# A minibinder for ribosomal protein bL19, swap by swap

The target is bL19, a protein of the large ribosomal subunit of Thermosipho melanesiensis. Its site consists of a helix near the N-terminus, which presents both hydrophobic and polar side chains, and several neighboring loops.

Target sequence: MSMDNLIRIIEKDQVKEVPEFRPGDTVRVYVKFKEGNKERTQAFEGIVISLRGSGVGKTFTVRRIGANGIGVERIFPLYAPIIEKIEVVRRGKVRRAKLYYLRNIRGKVKIKERR

Starting binder, 81 residues with three helices: SYEDLSEAERRARARRLLVMMRRFLRDFKRKTASASPEMEARYVEEYGSILYGMYMILARLIGHKEAKRATLAAIREVAAQ

The two are predicted to dock like this:
Amino acid sequence: MSMDNLIRIIEKDQVKEVPEFRPGDTVRVYVKFKEGNKERTQAFEGIVISLRGSGVGKTFTVRRIGANGIGVERIFPLYAPIIEKIEVVRRGKVRRAKLYYLRNIRGKVKIKERR
Amino acid sequence: SYEDLSEAERRARARRLLVMMRRFLRDFKRKTASASPEMEARYVEEYGSILYGMYMILARLIGHKEAKRATLAAIREVAAQ
């Protein structure tokens, strides 16, 4: 019955490692969504500007510049079933745990790459 | 970080998480017992998302295979109560 729906969520899971990443890293988040009757995947790529919370409620915020030049941010639950995978595209070296100052920067963001 | 924990620490945290998971599942069962189909669907989405998060944390503590087995067992145990 209702418990069977929860069983399906767990049984359908394929092992997906969540990579280690930090603020300043550039990540690509592949998100599942429904469009009509079909399930599709869309990528959201940007700089991680914060991680918040702990345990099941842990979230991370990714910021990118859209095609119109306007900043776009999304908050993702770290352990959400809608996330198909996360790729670390570039590892950034930063001095702060929160990069909210990037919201005020026009032009290219300069973050040194780290190993 | 979960990677820095000893085996004993991982097992202790996993046990506590499973206790929390069972309480969570009992709350879900209670809430869905008299829910309309529309409300049941909302509860499945909301509780399913949180349960998945618990399961993923459990996987980091005790491995994916054991976490999946333990999570499914917990769901079935609560369903039978």
């Amino acid at each position: 019955m209702s418990m069977d729906n929860l069983i399906r969520i767990i049984e359908k899971d394929q092992v997906k490692e969540v990579p280690e990443f930090r603020p300043g890293d550039t990540v690509r988040v592949y998100v599942k969504f429904k469009e009509g009757n079909k399930e599709r995947t869309q990528a959201f790529e940007g700089i991680v500007i914060s991680l918040r919370g702990s345990g099941v409620g842990k979230t991370f915020t990714v910021r990118r510049i859209g095609a119109n030049g306007i900043g776009v941010e999304r908050i993702f639950p770290l352990y959400a079933p809608i996330i198909e995978k996360i790729e670390v595209v570039r590892r950034g070296k930063v001095r702060r745990a929160k990069l909210y100052y990037l919201r005020n920067i026009r032009g290219k963001v300069k973050i040194k790459e780290r190993r | 970080s979960y990677e820095d924990l000893s085996e004993a620490e991982r097992r202790a945290r996993a046990r506590r998480l499973l206790v929390m998971m069972r309480r969570f599942l009992r709350d879900f069962k209670r809430k869905t017992a008299s829910a309309s189909p529309e409300m049941e669907a909302r509860y499945v989405e909301e509780y399913g998302s949180i349960l998945y998060g618990m399961y993923m944390i459990l996987a980091r503590l005790i491995g994916h295979k054991e976490a999946k087995r333990a999570t499914l067992a917990a769901i079935r145990e609560v369903a039978a109560q």

Every structure and effect described here is a prediction, and none rests on a binding measurement.

At the outset, all three binder helices meet the target helix, covering Met3, Leu6, Ile7 and Ile10. Binder helix 2 also reaches the target's loops at Asp13, Val56 and Tyr79. Each variant is made from the best design so far, called the reference, and compared with it. Swaps always refer to the binder.

## Helix 2 at the target loops

M56Y+I57F is predicted to be neutral, so the starting design remains the reference. Binder Met56 lies against target Tyr79, and tyrosine keeps that contact while reaching target Val15 and Val18. Binder Phe57 covers the same target residues as isoleucine: Gly55, Val56 and Tyr79. Meanwhile, binder Tyr52 and Tyr55 lose their hydrogen bonds to target Asp13, which may offset the added packing.

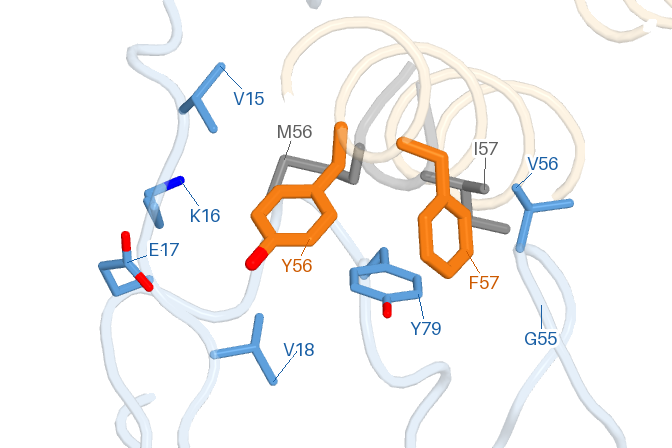
M56Y+I57F, with old side chains gray, new ones orange and target residues, including Val15, Val18, Val56 and Tyr79, blue. Each close-up shows one of several predicted models, with close polar atoms joined by dashes; the text counts only contacts that most of the models share.

## Helix 3 against the target helix

With T71I+L72N, predicted affinity is lower, and the pair is dropped. In the reference, binder Thr71 touches target Ile10, while binder Leu72 spans target Ile7, Ile10 and Glu11. The variant cannot be placed reliably on the target, so its contacts are unknown. A polar amide is plausibly a poor substitute for leucine beside these isoleucines.

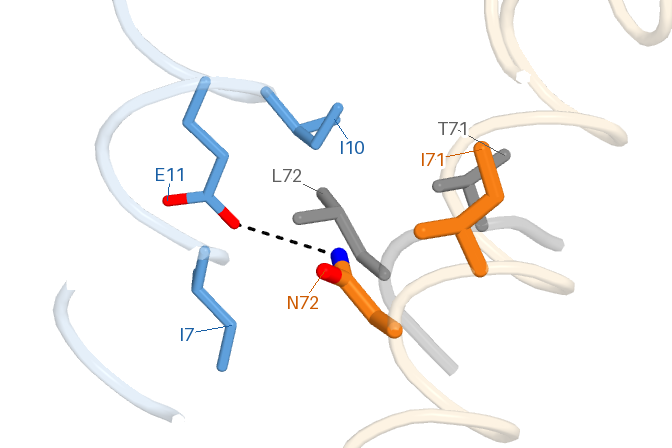
T71I+L72N beside target Ile7, Ile10 and Glu11.

T71I alone is predicted to be neutral and is not kept. Its placement is also uncertain, so we cannot say whether isoleucine preserves the contact with target Ile10. Still, the comparison points to L72N as the likely source of the previous loss.

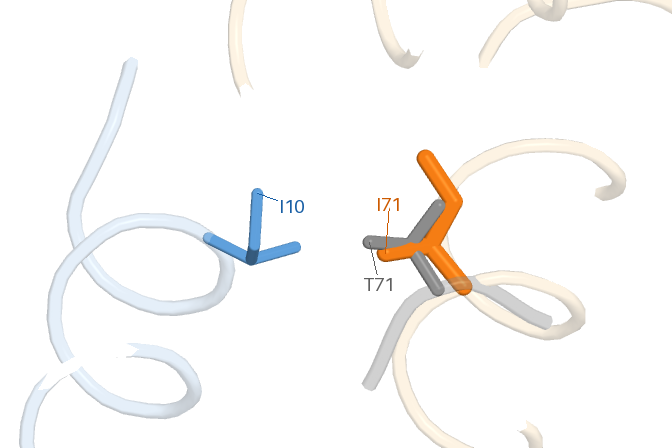
T71I next to target Ile10.

## Helix 2 and the rim of the interface

S34T+S49N+G53A+R60Q is predicted to be slightly beneficial and becomes the reference. Binder positions 34 and 49 have no persistent target contact before or after. Binder Gly53 only grazes target Val56 and Tyr79, and alanine has no settled partner in this model. Binder Arg60 packs against and hydrogen-bonds to target Tyr79, whereas glutamine merely brushes target Val56 and Pro81. The contacts do not explain the gain, and no single swap can take the credit.

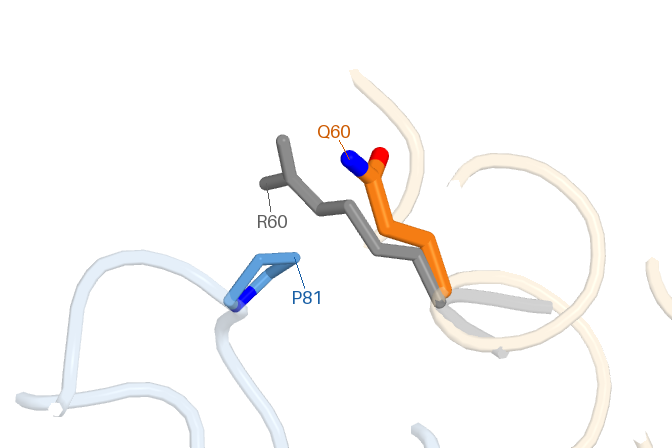
R60Q near target Pro81, with the old binder laid onto the new pose.

F24L+M39E+Y43L+L61M leaves predicted affinity about the same, and the reference stands. Of the original binder residues, only Leu61 makes even faint contact, with target Val56, and none of the replacements engages the target consistently. Binder His64 gains hydrogen bonds to the backbone of target Val15 and Lys16, without a net benefit.

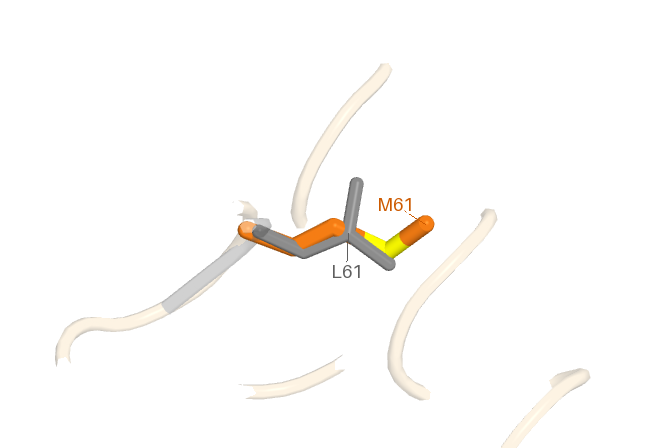
L61M, with the old binder laid onto the new pose and no target residue near enough to draw.

G48V is predicted to be neutral and is set aside. Binder Gly48 scarcely reaches target Leu6 and Ile9, while valine packs against that isoleucine. Other packing disappears, including binder Leu25 against target Met3 and binder Leu51 against target Ile10. Filling one gap may loosen the fit elsewhere along the same helix.

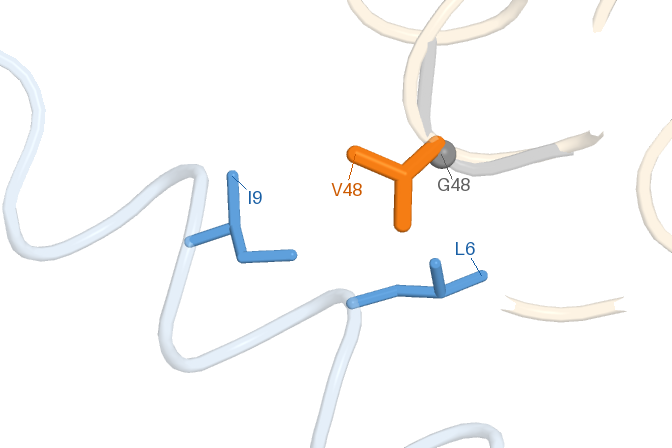
G48V with target Leu6 and Ile9, the old binder superimposed on the new pose.

## Helix 3 around target Ile10

T71Y+A79W is predicted to be strongly deleterious and is discarded. The small binder residues Thr71 and Ala79 sit against target Ile10 and Met3, respectively, and the variant has no dependable bound arrangement. Large rings probably crowd these closely apposed helices, although either swap or both could be responsible.

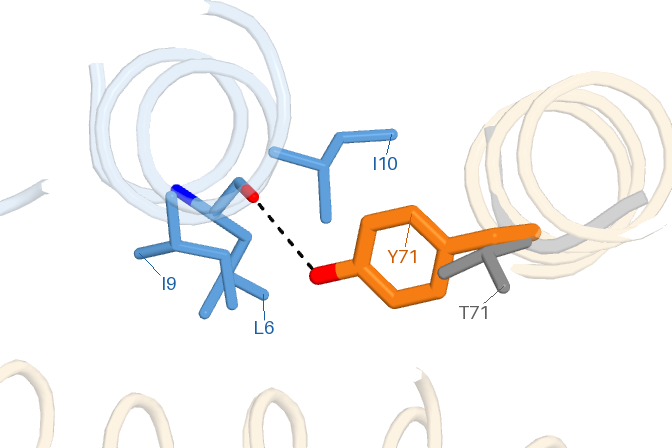
T71Y with target Leu6, Ile9 and Ile10, the old binder laid onto the new pose.

For K68W, predicted affinity is far lower, so lysine stays. Binder Lys68 rests on target Ile10 and Glu11 and hydrogen-bonds to the backbone of target Glu11 and Asp13. No trustworthy complex emerges with tryptophan. Lysine offers a flexible hydrocarbon stem and an amino group suited to backbone carbonyls, a combination that a rigid indole presumably cannot reproduce.

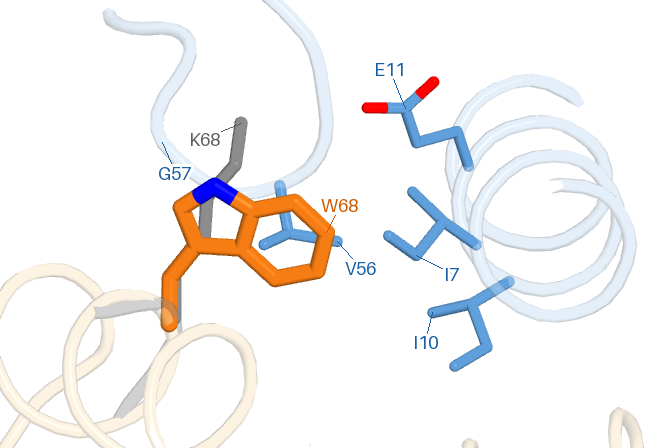
K68W among target Ile7, Ile10, Glu11 and Val56, with the old binder overlaid on the new pose.

## Helix 2 between target Asp13 and Tyr79

Y55N+A59G gives far higher predicted affinity and becomes the reference. Binder Tyr55 lies against target Ile10 and Asp13 and hydrogen-bonds to the aspartate, while asparagine retains only the Ile10 contact. Binder position 59 has no lasting target contact in either form. Elsewhere, binder Tyr52 regains its packing against target Tyr79 and binder Ser1 gains a hydrogen bond to target Glu20, although binder His64 loses its bond to target Asp13.

Smaller residues may let helix 2 settle more comfortably, but this pair does not separate the swaps. Notice that a design can give up a hydrogen bond and still improve in the prediction.

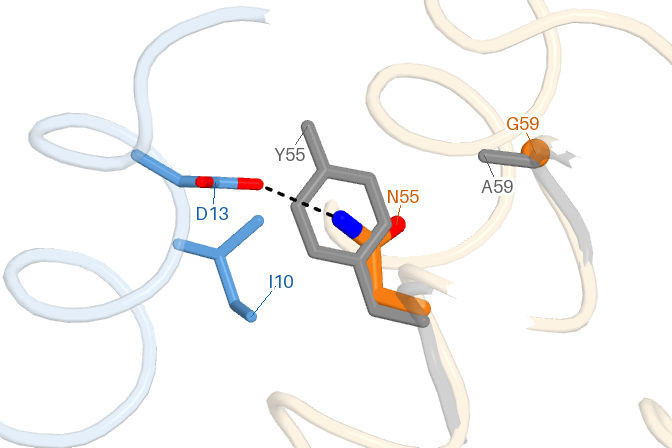
Y55N+A59G with target Ile10 and Asp13, the old binder laid onto the new pose.

A53G is predicted to be deleterious, and alanine is retained. In the current reference, binder Ala53 nestles against target Val56 and Tyr79, which glycine hardly reaches. The methyl group probably fills a small hydrophobic space, and alanine also favors a helix more than glycine does. This reversal supports one member of the earlier group of four swaps.

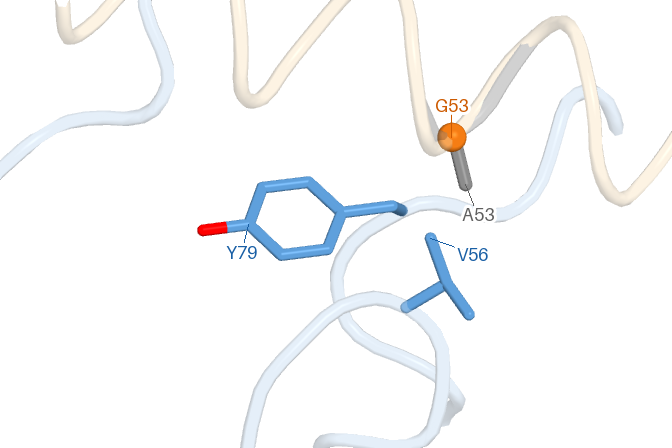
A53G facing target Val56 and Tyr79.

With M56W+Q60Y, predicted affinity is much lower, and neither swap is kept. In this reference, binder Met56 and Gln60 both lie against target Tyr79, and the glutamine also hydrogen-bonds to it. The variant's position on the target is unresolved. Tyrosine at binder position 56 is tolerated in an earlier pair, so rings are not simply excluded here. The larger tryptophan, the ring at position 60 or their combined bulk may be the problem.

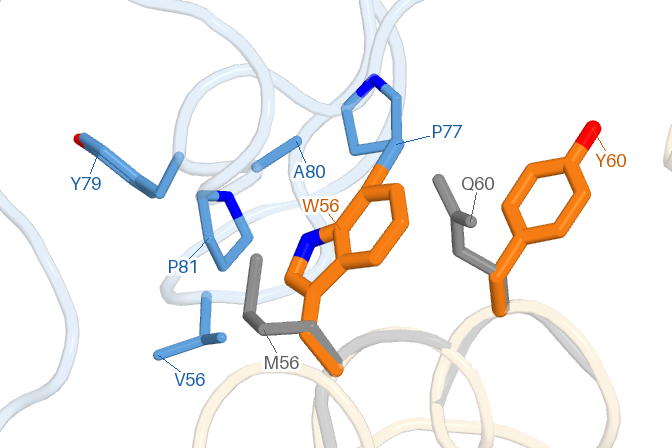
M56W+Q60Y near target Val56, Tyr79 and Pro81, with the old binder superimposed on the new pose.

S36G+I50T+A53G+N55Y is predicted to be strongly deleterious, leaving the reference in place. Binder position 36 still lacks a stable target contact, and position 50 still only skims target Val56. Binder Gly53 gives up firm packing against target Val56 and Tyr79, while binder Tyr55 recovers its hydrogen bond to target Asp13. A53G is unfavorable alone, but the larger loss here suggests that other swaps contribute.

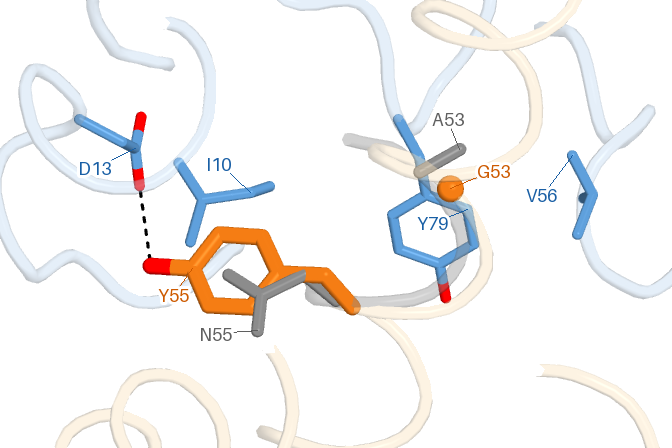
N55Y and A53G with target Ile10, Asp13, Val56 and Tyr79.

## Helices 2 and 3 along the target helix

V44E+N55F+H64G+I75M lowers predicted affinity and is not carried forward. Binder Glu44 keeps valine's contact with target Asn5, adds a hydrogen bond to it and reaches target Ser2. Binder Met75 covers target Met3, Leu6 and Ile7, just as isoleucine does. Binder Phe55 puts a ring back against target Ile10 and Asp13, and binder Gly64 largely loses histidine's contact with target Val15. Those last two changes are plausible causes, but neither is isolated.

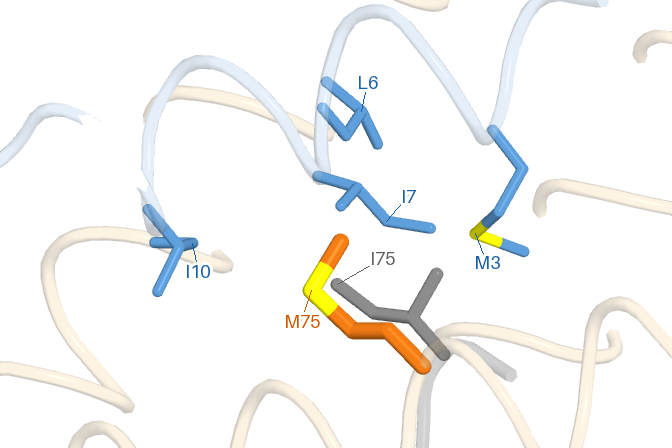
I75M opposite target Met3, Leu6, Ile7 and Ile10.

L51M is predicted to be neutral, so leucine remains. Binder Leu51 packs against target Leu6 and Ile10, whereas methionine makes only glancing contact with the latter. The thinner packing does not explain the unchanged outcome, which suggests some tolerance for another hydrophobic side chain here.

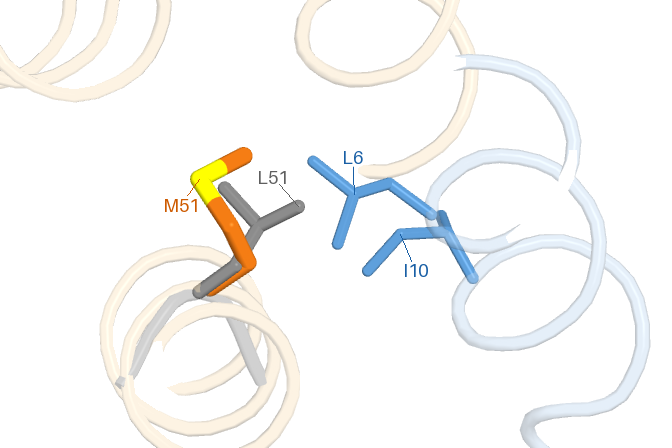
L51M alongside target Leu6 and Ile10.

For N55Y alone, predicted affinity is lower, and asparagine stays. Tyrosine keeps the contact with target Ile10 and again hydrogen-bonds to target Asp13. However, binder Leu25, Asn49 and Tyr52 lose their packing against target Met3, Pro81 and Tyr79, respectively. The ring seems to gain local contacts at the expense of the wider fit. This agrees with the phenylalanine variant and suggests that Y55N supplies at least part of the large gain from Y55N+A59G.

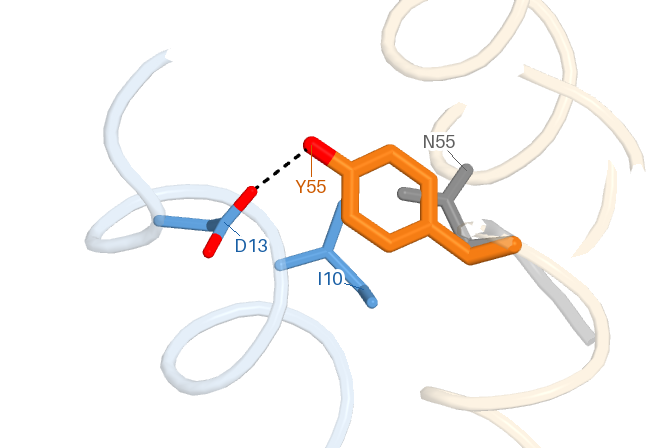
N55Y beside target Ile10 and Asp13.

V44Q+T71L is predicted to be deleterious and is dropped. Binder Val44 rests on target Asn5, while glutamine only brushes target Ser2, Asn5, Leu6 and Ile9. Binder Leu71 preserves threonine's contact with target Ile10, but binder Leu25 and Leu51 lose target Met3 and Leu6, respectively. The target helix may be seated less snugly, though the cost cannot be assigned to either swap.

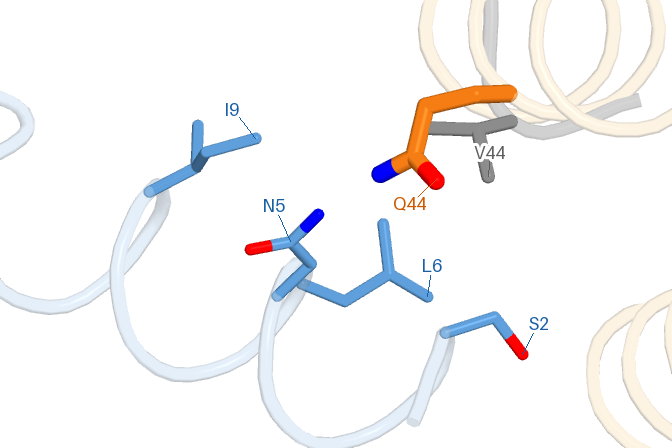
V44Q near target Ser2, Asn5, Leu6 and Ile9.

## Helix 2 beside target Tyr79

Q60R gives slightly higher predicted affinity and becomes the reference. Both side chains pack against and hydrogen-bond to target Tyr79, so the contacts alone do not explain the difference. Arginine's positive guanidinium group may interact more favorably with the aromatic ring. The swap restores the starting residue, showing that a beneficial group of swaps can include one worth undoing.

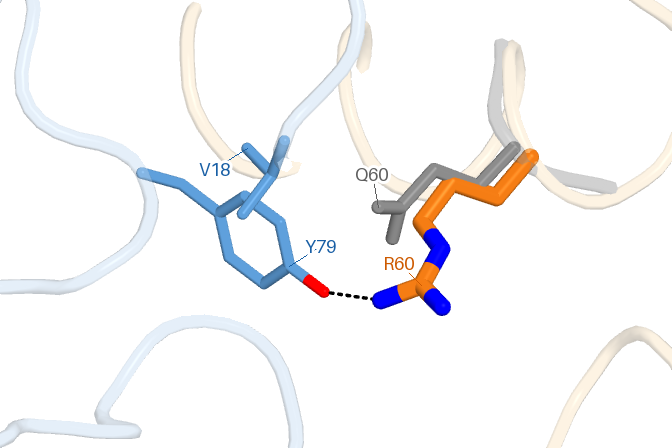
Q60R with target Val18 and Tyr79.

## The whole interface

This last reference is the best design overall. It carries S34T+S49N+G53A+Y55N+A59G, and its predicted affinity is far higher than that of the start. Confidence in its modelled interface is moderate.

Final binder sequence: SYEDLSEAERRARARRLLVMMRRFLRDFKRKTATASPEMEARYVEEYGNILYAMNMILGRLIGHKEAKRATLAAIREVAAQ

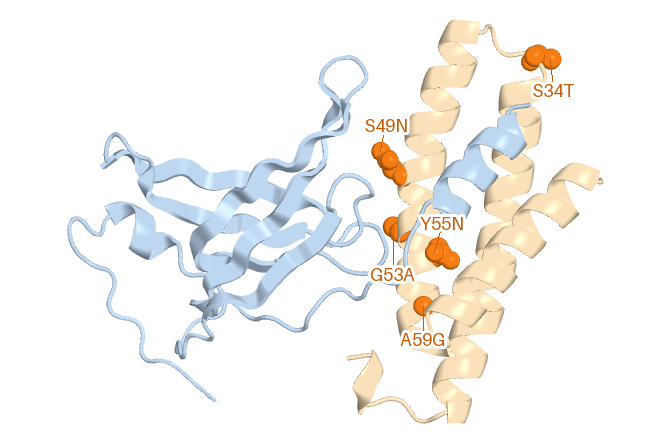
The final complex, with the target pale blue, the binder pale orange and side chains that differ from the start as orange spheres.

The predictions favor a hydrophobic cradle for the target helix. Binder Leu25, Phe28, Leu51, Leu72, Ile75, Val78 and Ala79 together cover target Met3, Leu6, Ile7 and Ile10, although most are never varied alone. At the edge, binder Lys68 hydrogen-bonds to the target backbone, and binder Arg76, which is untested, forms a salt bridge with target Glu11.

Toward the target loops, the favored binder has alanine at 53 against target Val56 and Tyr79, compact asparagine at 55 beside target Ile10 and, by a small margin, arginine at 60 on target Tyr79. Binder Tyr52, Met56 and Ile57 complete the packing around that tyrosine.

The predictions disfavor glycine at binder position 53, an aromatic ring at 55, tryptophan at 68 and probably asparagine at 72. They also disfavor large aromatics introduced together at 71 and 79, or at 56 and 60. Across this site, they favor side chains that preserve the overall fit over bulk that only adds local contacts.